The surface our binder covers is made of a helix, the loop that follows it, and a strand at the very end of the target chain, with a second strand alongside. The target is large ribosomal subunit protein eL38 from Saccharomycetales, and the binder is a nanobody, numbered sequentially rather than by an antibody scheme. Every structure here is computed, and every verdict on binding comes from assessing those models, with nothing measured.

Here is the target: MAREITDIKQFVELARRSDVKTATIKTHTISKSNGKKVNQTKFKVRGTKYLYTLIVNDEGKAKKLVQALPPTLKVTQV

And here is the starting nanobody: EVQLVESGGGVVQPGGSLRLSCVASRITVSRIITAWYRQTPGNQRDWLATILTNGTIYYADSVKGRFTVSRDNAKNTVYLQMNSLRPEDTALYYCRDRTNNYWGQGTLVTVSS

The predicted pose of the binder on its target:
């Protein structure tokens, strides 16, 4: 089951749970209605029941989140 | 087992440059997230930079503009180019496979006149 998390602090707390072993990073380029493009970075952590997703549009926040992931997680990028 | 071997450390004067290498074995560097850290005695390891598999690079603010990460897939090596070195850059430098959570042994950089 997939669940979207909108709060970064909540996402980091979920990533610290003992049942969370992996994290995945995926970046997309999204075209806005005004023709400008932005990079969207999705962070996914898999627990026992759910795949939790946090969507980040700001590179500074994406940088901080990569560094905030627990050291025990296996982190990949797709 | 996966091994990461750092090299290129040494003694350099302030303002100088060094290039560190992180050579991987038993894993392909283009398929892992690699990060650079440094550590001074009595302190935790400080994050410096991370390179994602797609080539995106993040830098810590303390080194942005002075340090550059690159990757050579043919040599299975990640580099840290360090320019404009300062005495406070003196540390043991580590590379890390963040995907599988392996660390290298470290290479010592000393910046002193």
């Amino acid at each position: 089951m997939a669940r979207e998390i909108t709060d970064i602090k909540q996402f980091v707390e979920l990533a610290r749970r003992s049942d969370v072993k992996t994290a995945t990073i995926k970046t997309h380029t999204i075209s806005k209605s005004n023709g400008k493009k932005v990079n969207q970075t999705k962070f996914k952590v898999r627990g026992t029941k759910y795949l939790y997703t946090l969507i980040v549009n700001d590179e500074g926040k994406a940088k901080k989140l990569v560094q905030a992931l627990p050291p025990t997680l296996k982190v990949t990028q797709v | 087992e996966v091994q990461l071997v750092e090299s290129g450390g040494g003694v350099v004067q302030p303002g100088g440059s060094l290039r560190l290498s992180c050579v991987a074995s038993r894993i392909t560097v283009s398929r892992i997230i690699t990060a650079w850290y440094r550590q001074t005695p009595g302190n935790q390891r400080d994050w410096l930079a991370t390179i994602l598999t797609n080539g995106t690079i993040y830098y810590a603010d303390s080194v942005k503009g002075r340090f550059t990460v690159s990757r050579d897939n043919a040599k299975n090596t990640v580099y840290l180019q360090m320019n404009s070195l300062r005495p406070e850059d003196t540390a043991l430098y580590y590379c890390r496979d963040r995907t599988n959570n392996y660390w290298g042994q470290g290479t010592l950089v000393t910046v002193s006149s």

The nanobody's CDR2 and framework meet the target's helix, from Glu59 to Gln67. CDR3 follows the target's loop and final strand, from Leu69 to Val75, while CDR1 and CDR2 cover that strand out to Gln77. We compare each variant with the current lead, which to begin with is this starting design.

We first change the binder by Asn101Glu, and what follows for predicted binding is a large impairment. Asn101, in CDR3, hydrogen-bonds to the backbone of the target's Leu73. With glutamate, the model cannot place the binder reliably. A negative charge may sit poorly against this stretch of backbone.

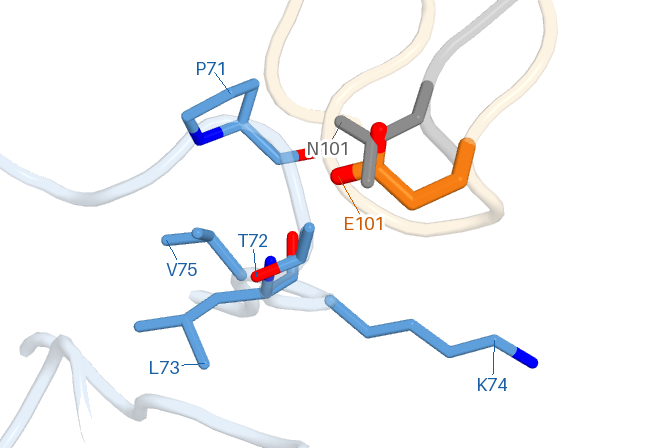
Asn101Glu beside the target's Pro71 to Val75, with the old side chain in gray, the new one in orange and target residues in blue. Only one of the repeated predictions is pictured each time, with dashes for its possible hydrogen bonds; a bond that most other predictions lack is treated as absent in the text.

When Tyr58Arg is introduced, the modelled complex is much weaker. This CDR2 tyrosine lies against Glu59, Lys63 and Val66 of the target's helix. Arginine might have paired with Glu59, but no dependable arrangement emerges. The helix probably prefers a broad ring to a flexible positive charge near Lys63.

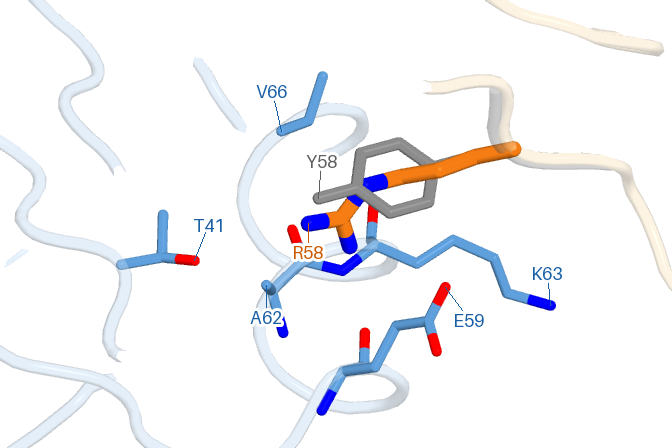
Tyr58Arg, laid onto the earlier design's pose, with the target's Glu59, Ala62, Lys63 and Val66.

Introducing Ile33Phe sharply lowers predicted affinity. Ile33, in CDR1, rests on the target's Val75 and Thr76. Phenylalanine is also hydrophobic, yet the binder's position becomes uncertain, which suggests that shape matters here.

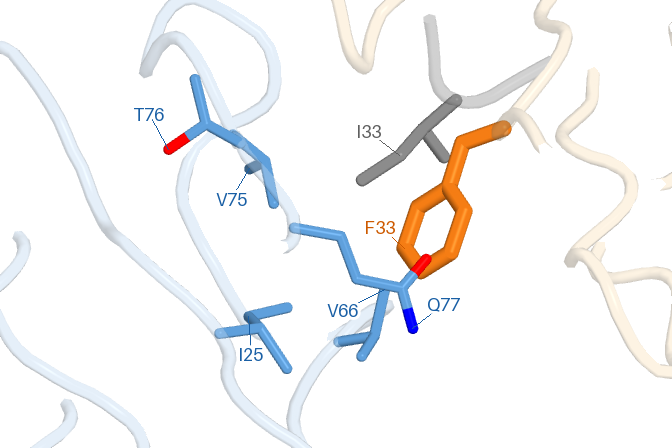
Ile33Phe with the target's Ile25 and Val75 to Gln77.

The Leu52Trp variant is expected to bind far less strongly than the current lead. Leu52, in CDR2, leans against the target's Gln77. Tryptophan yields no trustworthy complex, perhaps because its double ring fits that spot poorly.

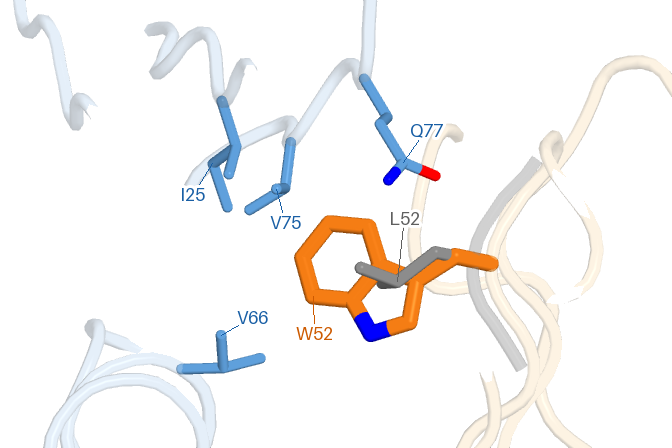
Leu52Trp with the target's Ile25, Val66, Val75 and Gln77.

We change the same position by Leu52Phe, and a large impairment is predicted. The ring is smaller, but again we get no reliable contacts to replace leucine's with the target's Gln77. A flat ring may be a poor substitute for a branched chain.

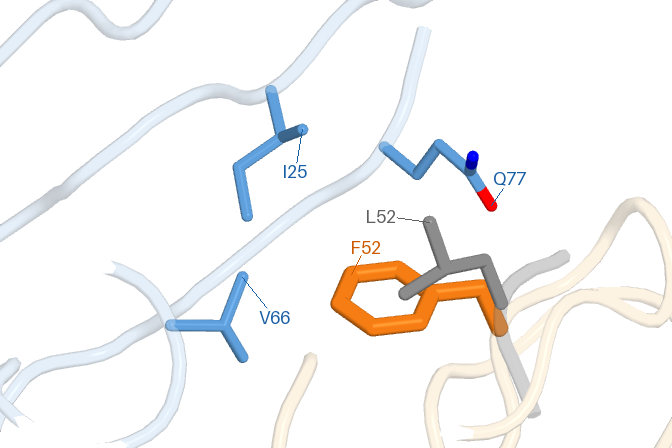
Leu52Phe with the target's Ile25, Val66 and Gln77.

With Leu52Glu, the computed complex is far weaker. Glutamate could in principle hydrogen-bond with the target's Gln77, but the binder finds no settled position. Putting a charge where leucine was may cost more than it returns.

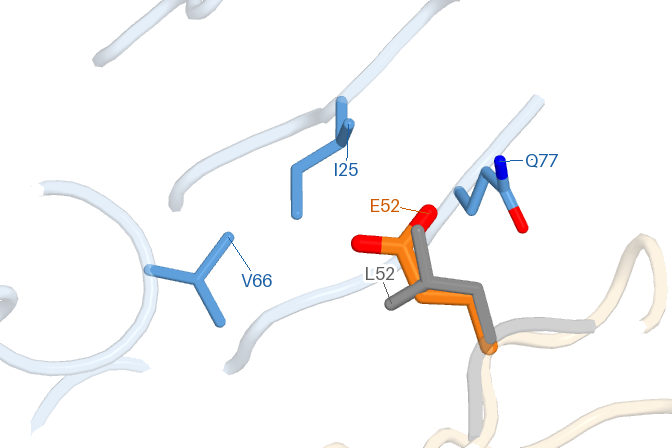
Leu52Glu, laid onto the earlier design's pose, with the target's Ile25, Val66 and Gln77.

Back in CDR1, Ile33Tyr greatly lowers predicted affinity. Isoleucine's fit against the target's Val75 and Thr76 gives way to an uncertain model, so adding a hydroxyl does not rescue the ring.

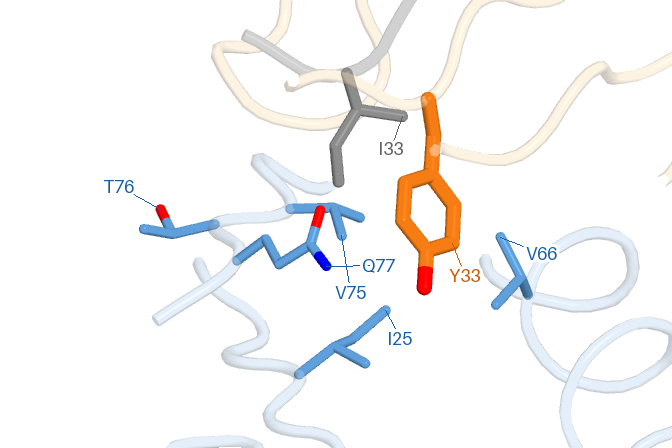
Ile33Tyr with the target's Ile25, Val66 and Val75 to Gln77.

The Leu52Asn variant is predicted to bind much less strongly than the lead. Asparagine is near leucine's size and uncharged, yet no credible interface forms. The contact with the target's Gln77 seems to depend on nonpolar character as well as size.

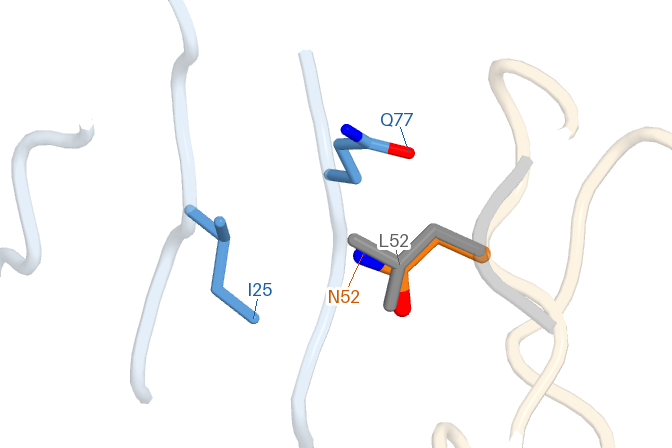
Leu52Asn, laid onto the earlier design's pose, with the target's Ile25 and Gln77.

Next we make Ile33Ser, and predicted binding suffers heavily. Serine is small and polar, offering little to the target's Val75 and Thr76, and the placement is unreliable. Taken with the two rings, this points to a medium-sized aliphatic side chain.

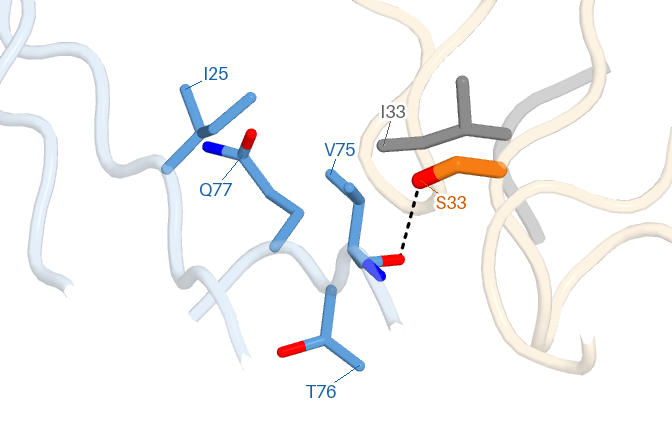
Ile33Ser with the target's Ile25 and Val75 to Gln77.

When Arg98Lys is introduced, the modelled complex is much weaker. Arg98, in CDR3, hydrogen-bonds to the backbone of the target's Leu69, Pro70 and Leu73, and touches Pro71 and Val75. Lysine keeps the charge but leaves the model unsettled. So charge alone appears insufficient, though the contacts cannot tell us why the loss is so large.

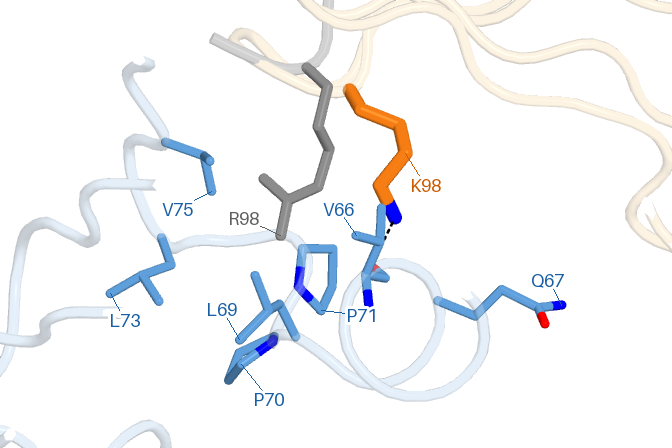
Arg98Lys with the target's Leu69 to Pro71, Leu73 and Val75.

Introducing Leu52Gln steeply lowers predicted affinity. This longer amide gives no dependable replacement for leucine's contact with the target's Gln77. Aromatic, acidic and neutral polar swaps have now all fared badly here, suggesting that both leucine's shape and its hydrophobicity count.

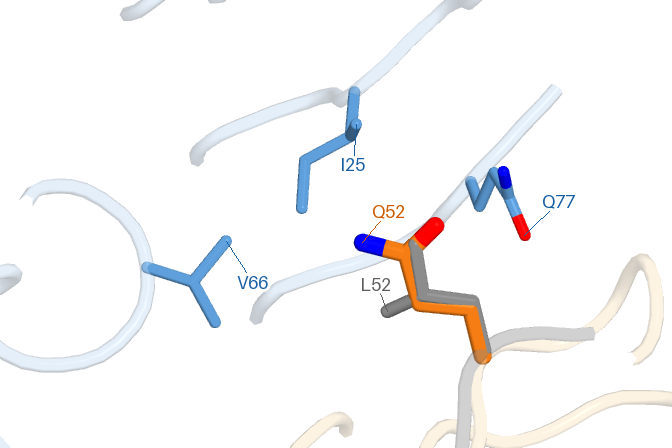
Leu52Gln, laid onto the earlier design's pose, with the target's Ile25, Val66 and Gln77.

The Asn101Leu variant is expected to bind more strongly than the current lead. It gives up the hydrogen bond to the backbone of the target's Leu73 and instead nestles against Thr72, Leu73 and Lys74. Elsewhere, the binder's Trp47 loses its hydrogen bond to the target's Gln67. The broader nonpolar contact apparently outweighs both losses, and a preference for nonpolar surface would also fit the glutamate result. This variant becomes our lead.

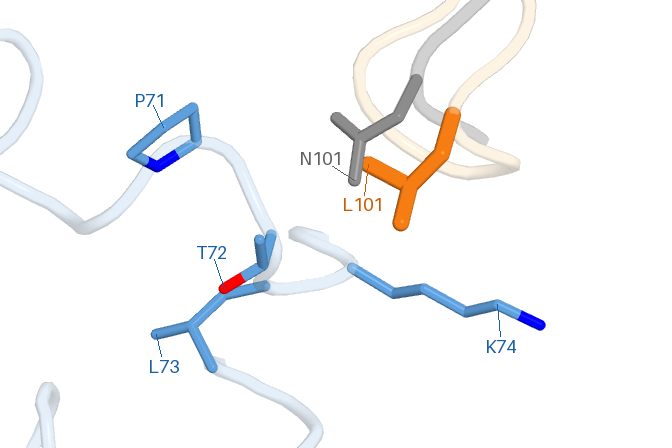
Asn101Leu with the target's Pro71 to Lys74.

We change that lead by Arg98Ala, and essentially no net effect on binding is predicted. Gone are the side-chain hydrogen bonds to the target's Pro70 and Leu73 and the packing against Pro71 and Val75. The binder's Tyr59 also loses its backbone hydrogen bond to the target's Lys63. What survives at position 98 is a main-chain hydrogen bond with Val75, which may be the part that counts. The contacts do not explain why alanine is tolerated when lysine was not, though lysine was tried before Leu101 was present. We keep the arginine.

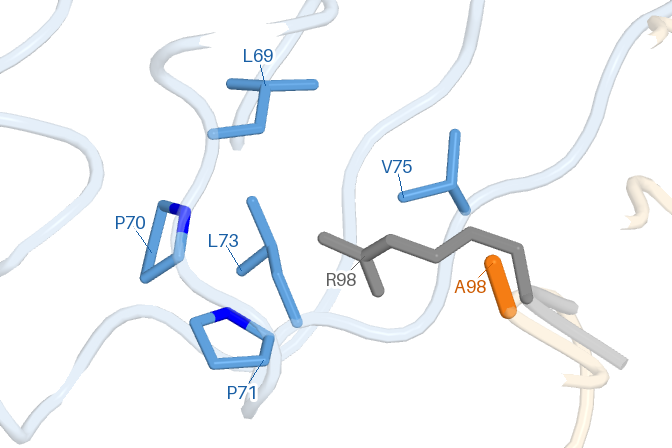
Arg98Ala with the target's Leu69 to Pro71, Leu73 and Val75.

When Tyr58Trp is introduced, the predicted complex is tighter. In the current lead, the tyrosine covers the target's Ala62, Lys63 and Val66. Tryptophan keeps all three, extends to Glu59 and hydrogen-bonds with it. An indole offers a wide face and an NH donor without arginine's charge, which plausibly suits this partly nonpolar, partly charged helix. We carry Trp58 forward alongside Leu101.

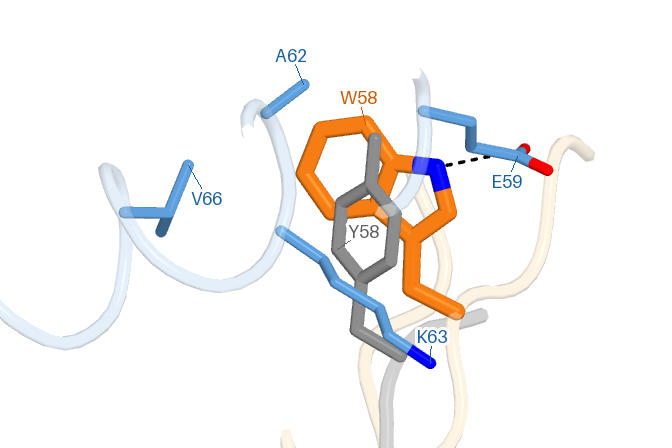
Tyr58Trp with the target's Glu59, Ala62, Lys63 and Val66.

Introducing Thr56Tyr lowers predicted affinity. This CDR2 threonine only grazes the target's Glu59, whereas tyrosine lies against it and hydrogen-bonds to both Glu59 and Asn39. But look at its neighbours in the binder. Thr53 gains packing with the target's Gln77, while Asn54 picks up a hydrogen bond to the target's Thr27 and loses its hydrogen bonds and packing with Gln77. That rearrangement may cost more than the new contacts are worth, and Thr56 stays.

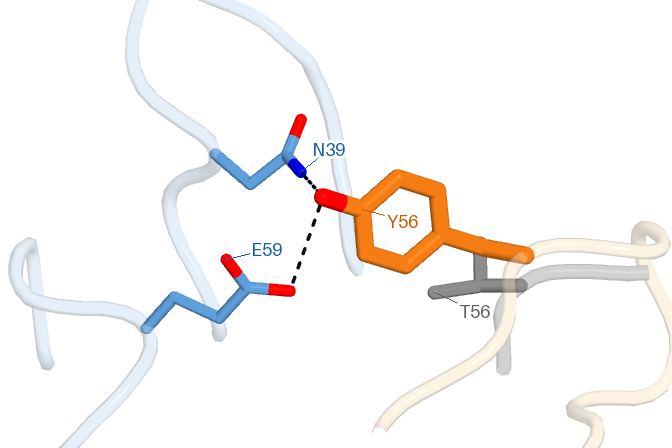
Thr56Tyr with the target's Asn39 and Glu59.

The Thr53Ile variant is predicted to bind more strongly than the current lead. Thr53, in CDR2, hydrogen-bonds to the target's Gln77 through both backbone and side chain. Isoleucine preserves the backbone bond and trades the other for close packing. Glutamine has nonpolar carbons beneath its amide, and covering them may be worth more than the hydroxyl's bond. Ile53 joins the lead.

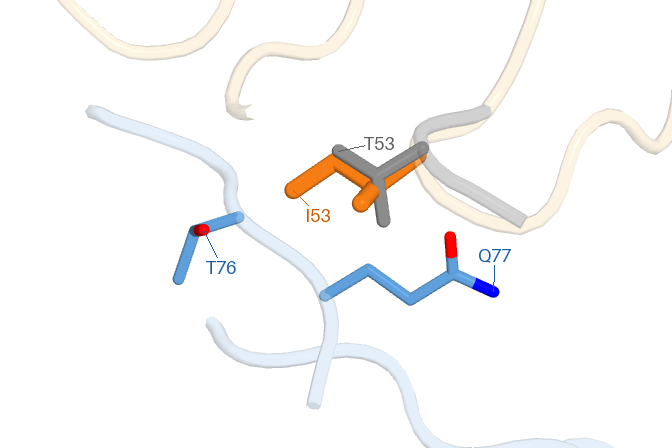
Thr53Ile with the target's Thr76 and Gln77.

We change the binder by Tyr59Ile, and predicted binding stays about level. This CDR2 position hydrogen-bonds to the target's Lys63 through its backbone, before and after the swap, so the side chain probably matters little. We retain the tyrosine.

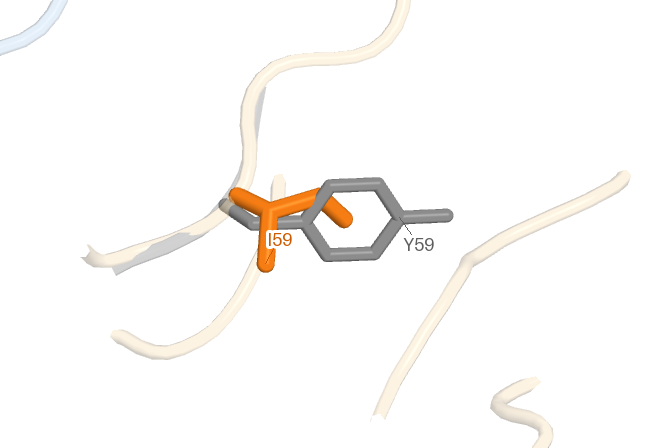
Tyr59Ile, with no target residue close enough to be drawn.

With Thr50Ser, the modelled complex is about as tight as before. Both side chains at this CDR2 position merely brush the target's Gln67, so removing a methyl group seems to cost little. The lead keeps its threonine.

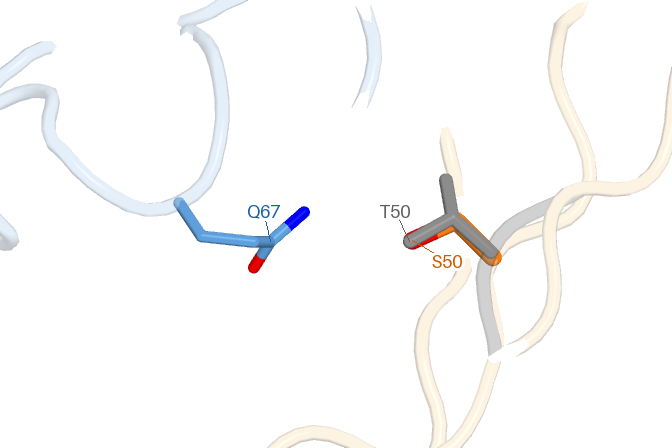
Thr50Ser with the target's Gln67.

The best design overall is therefore Thr53Ile/Tyr58Trp/Asn101Leu. It is predicted to bind far better than the start, with a confidently modelled interface.

Here is its sequence: EVQLVESGGGVVQPGGSLRLSCVASRITVSRIITAWYRQTPGNQRDWLATILINGTIWYADSVKGRFTVSRDNAKNTVYLQMNSLRPEDTALYYCRDRTNLYWGQGTLVTVSS

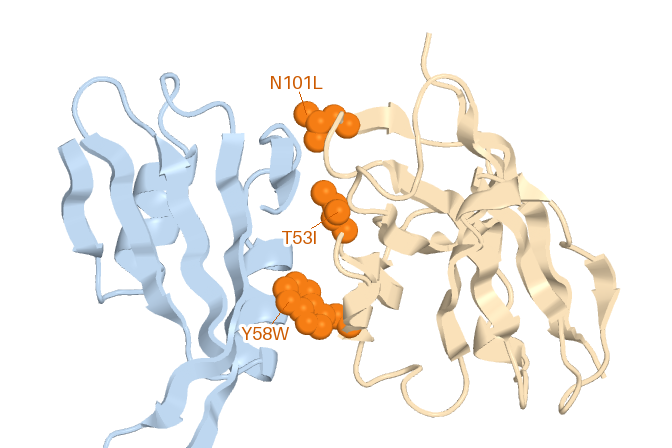
The whole final complex, with the target in pale blue, the binder in pale orange and the side chains that differ from the start as orange spheres.

So what does this target want? Along its loop and final strand, the predictions favor medium-sized aliphatic side chains: the binder's Leu101 against Thr72 to Lys74, Ile33 against Val75 and Thr76, and Leu52 and Ile53 against Gln77. On its helix, they favor a large aromatic that can donate a hydrogen bond, the binder's Trp58, beside the framework's Trp47 and the salt bridge from Asp61 to the target's Lys63, neither of which was varied. Hydrogen bonds involving backbone tie the rest together, from binder positions 96, 98 and 99 to the target's loop and strand, and from 53 and 54 to its Gln77.

Binder positions 50 and 59 each tolerate the swap tried, and 98 tolerates alanine with Leu101 present. The predictions argue against rings or serine at 33, rings or polar side chains at 52, arginine at 58, lysine at 98 and glutamate at 101. They also disfavor tyrosine at 56, whose added contacts come with a loss of Asn54's hold on the target's Gln77.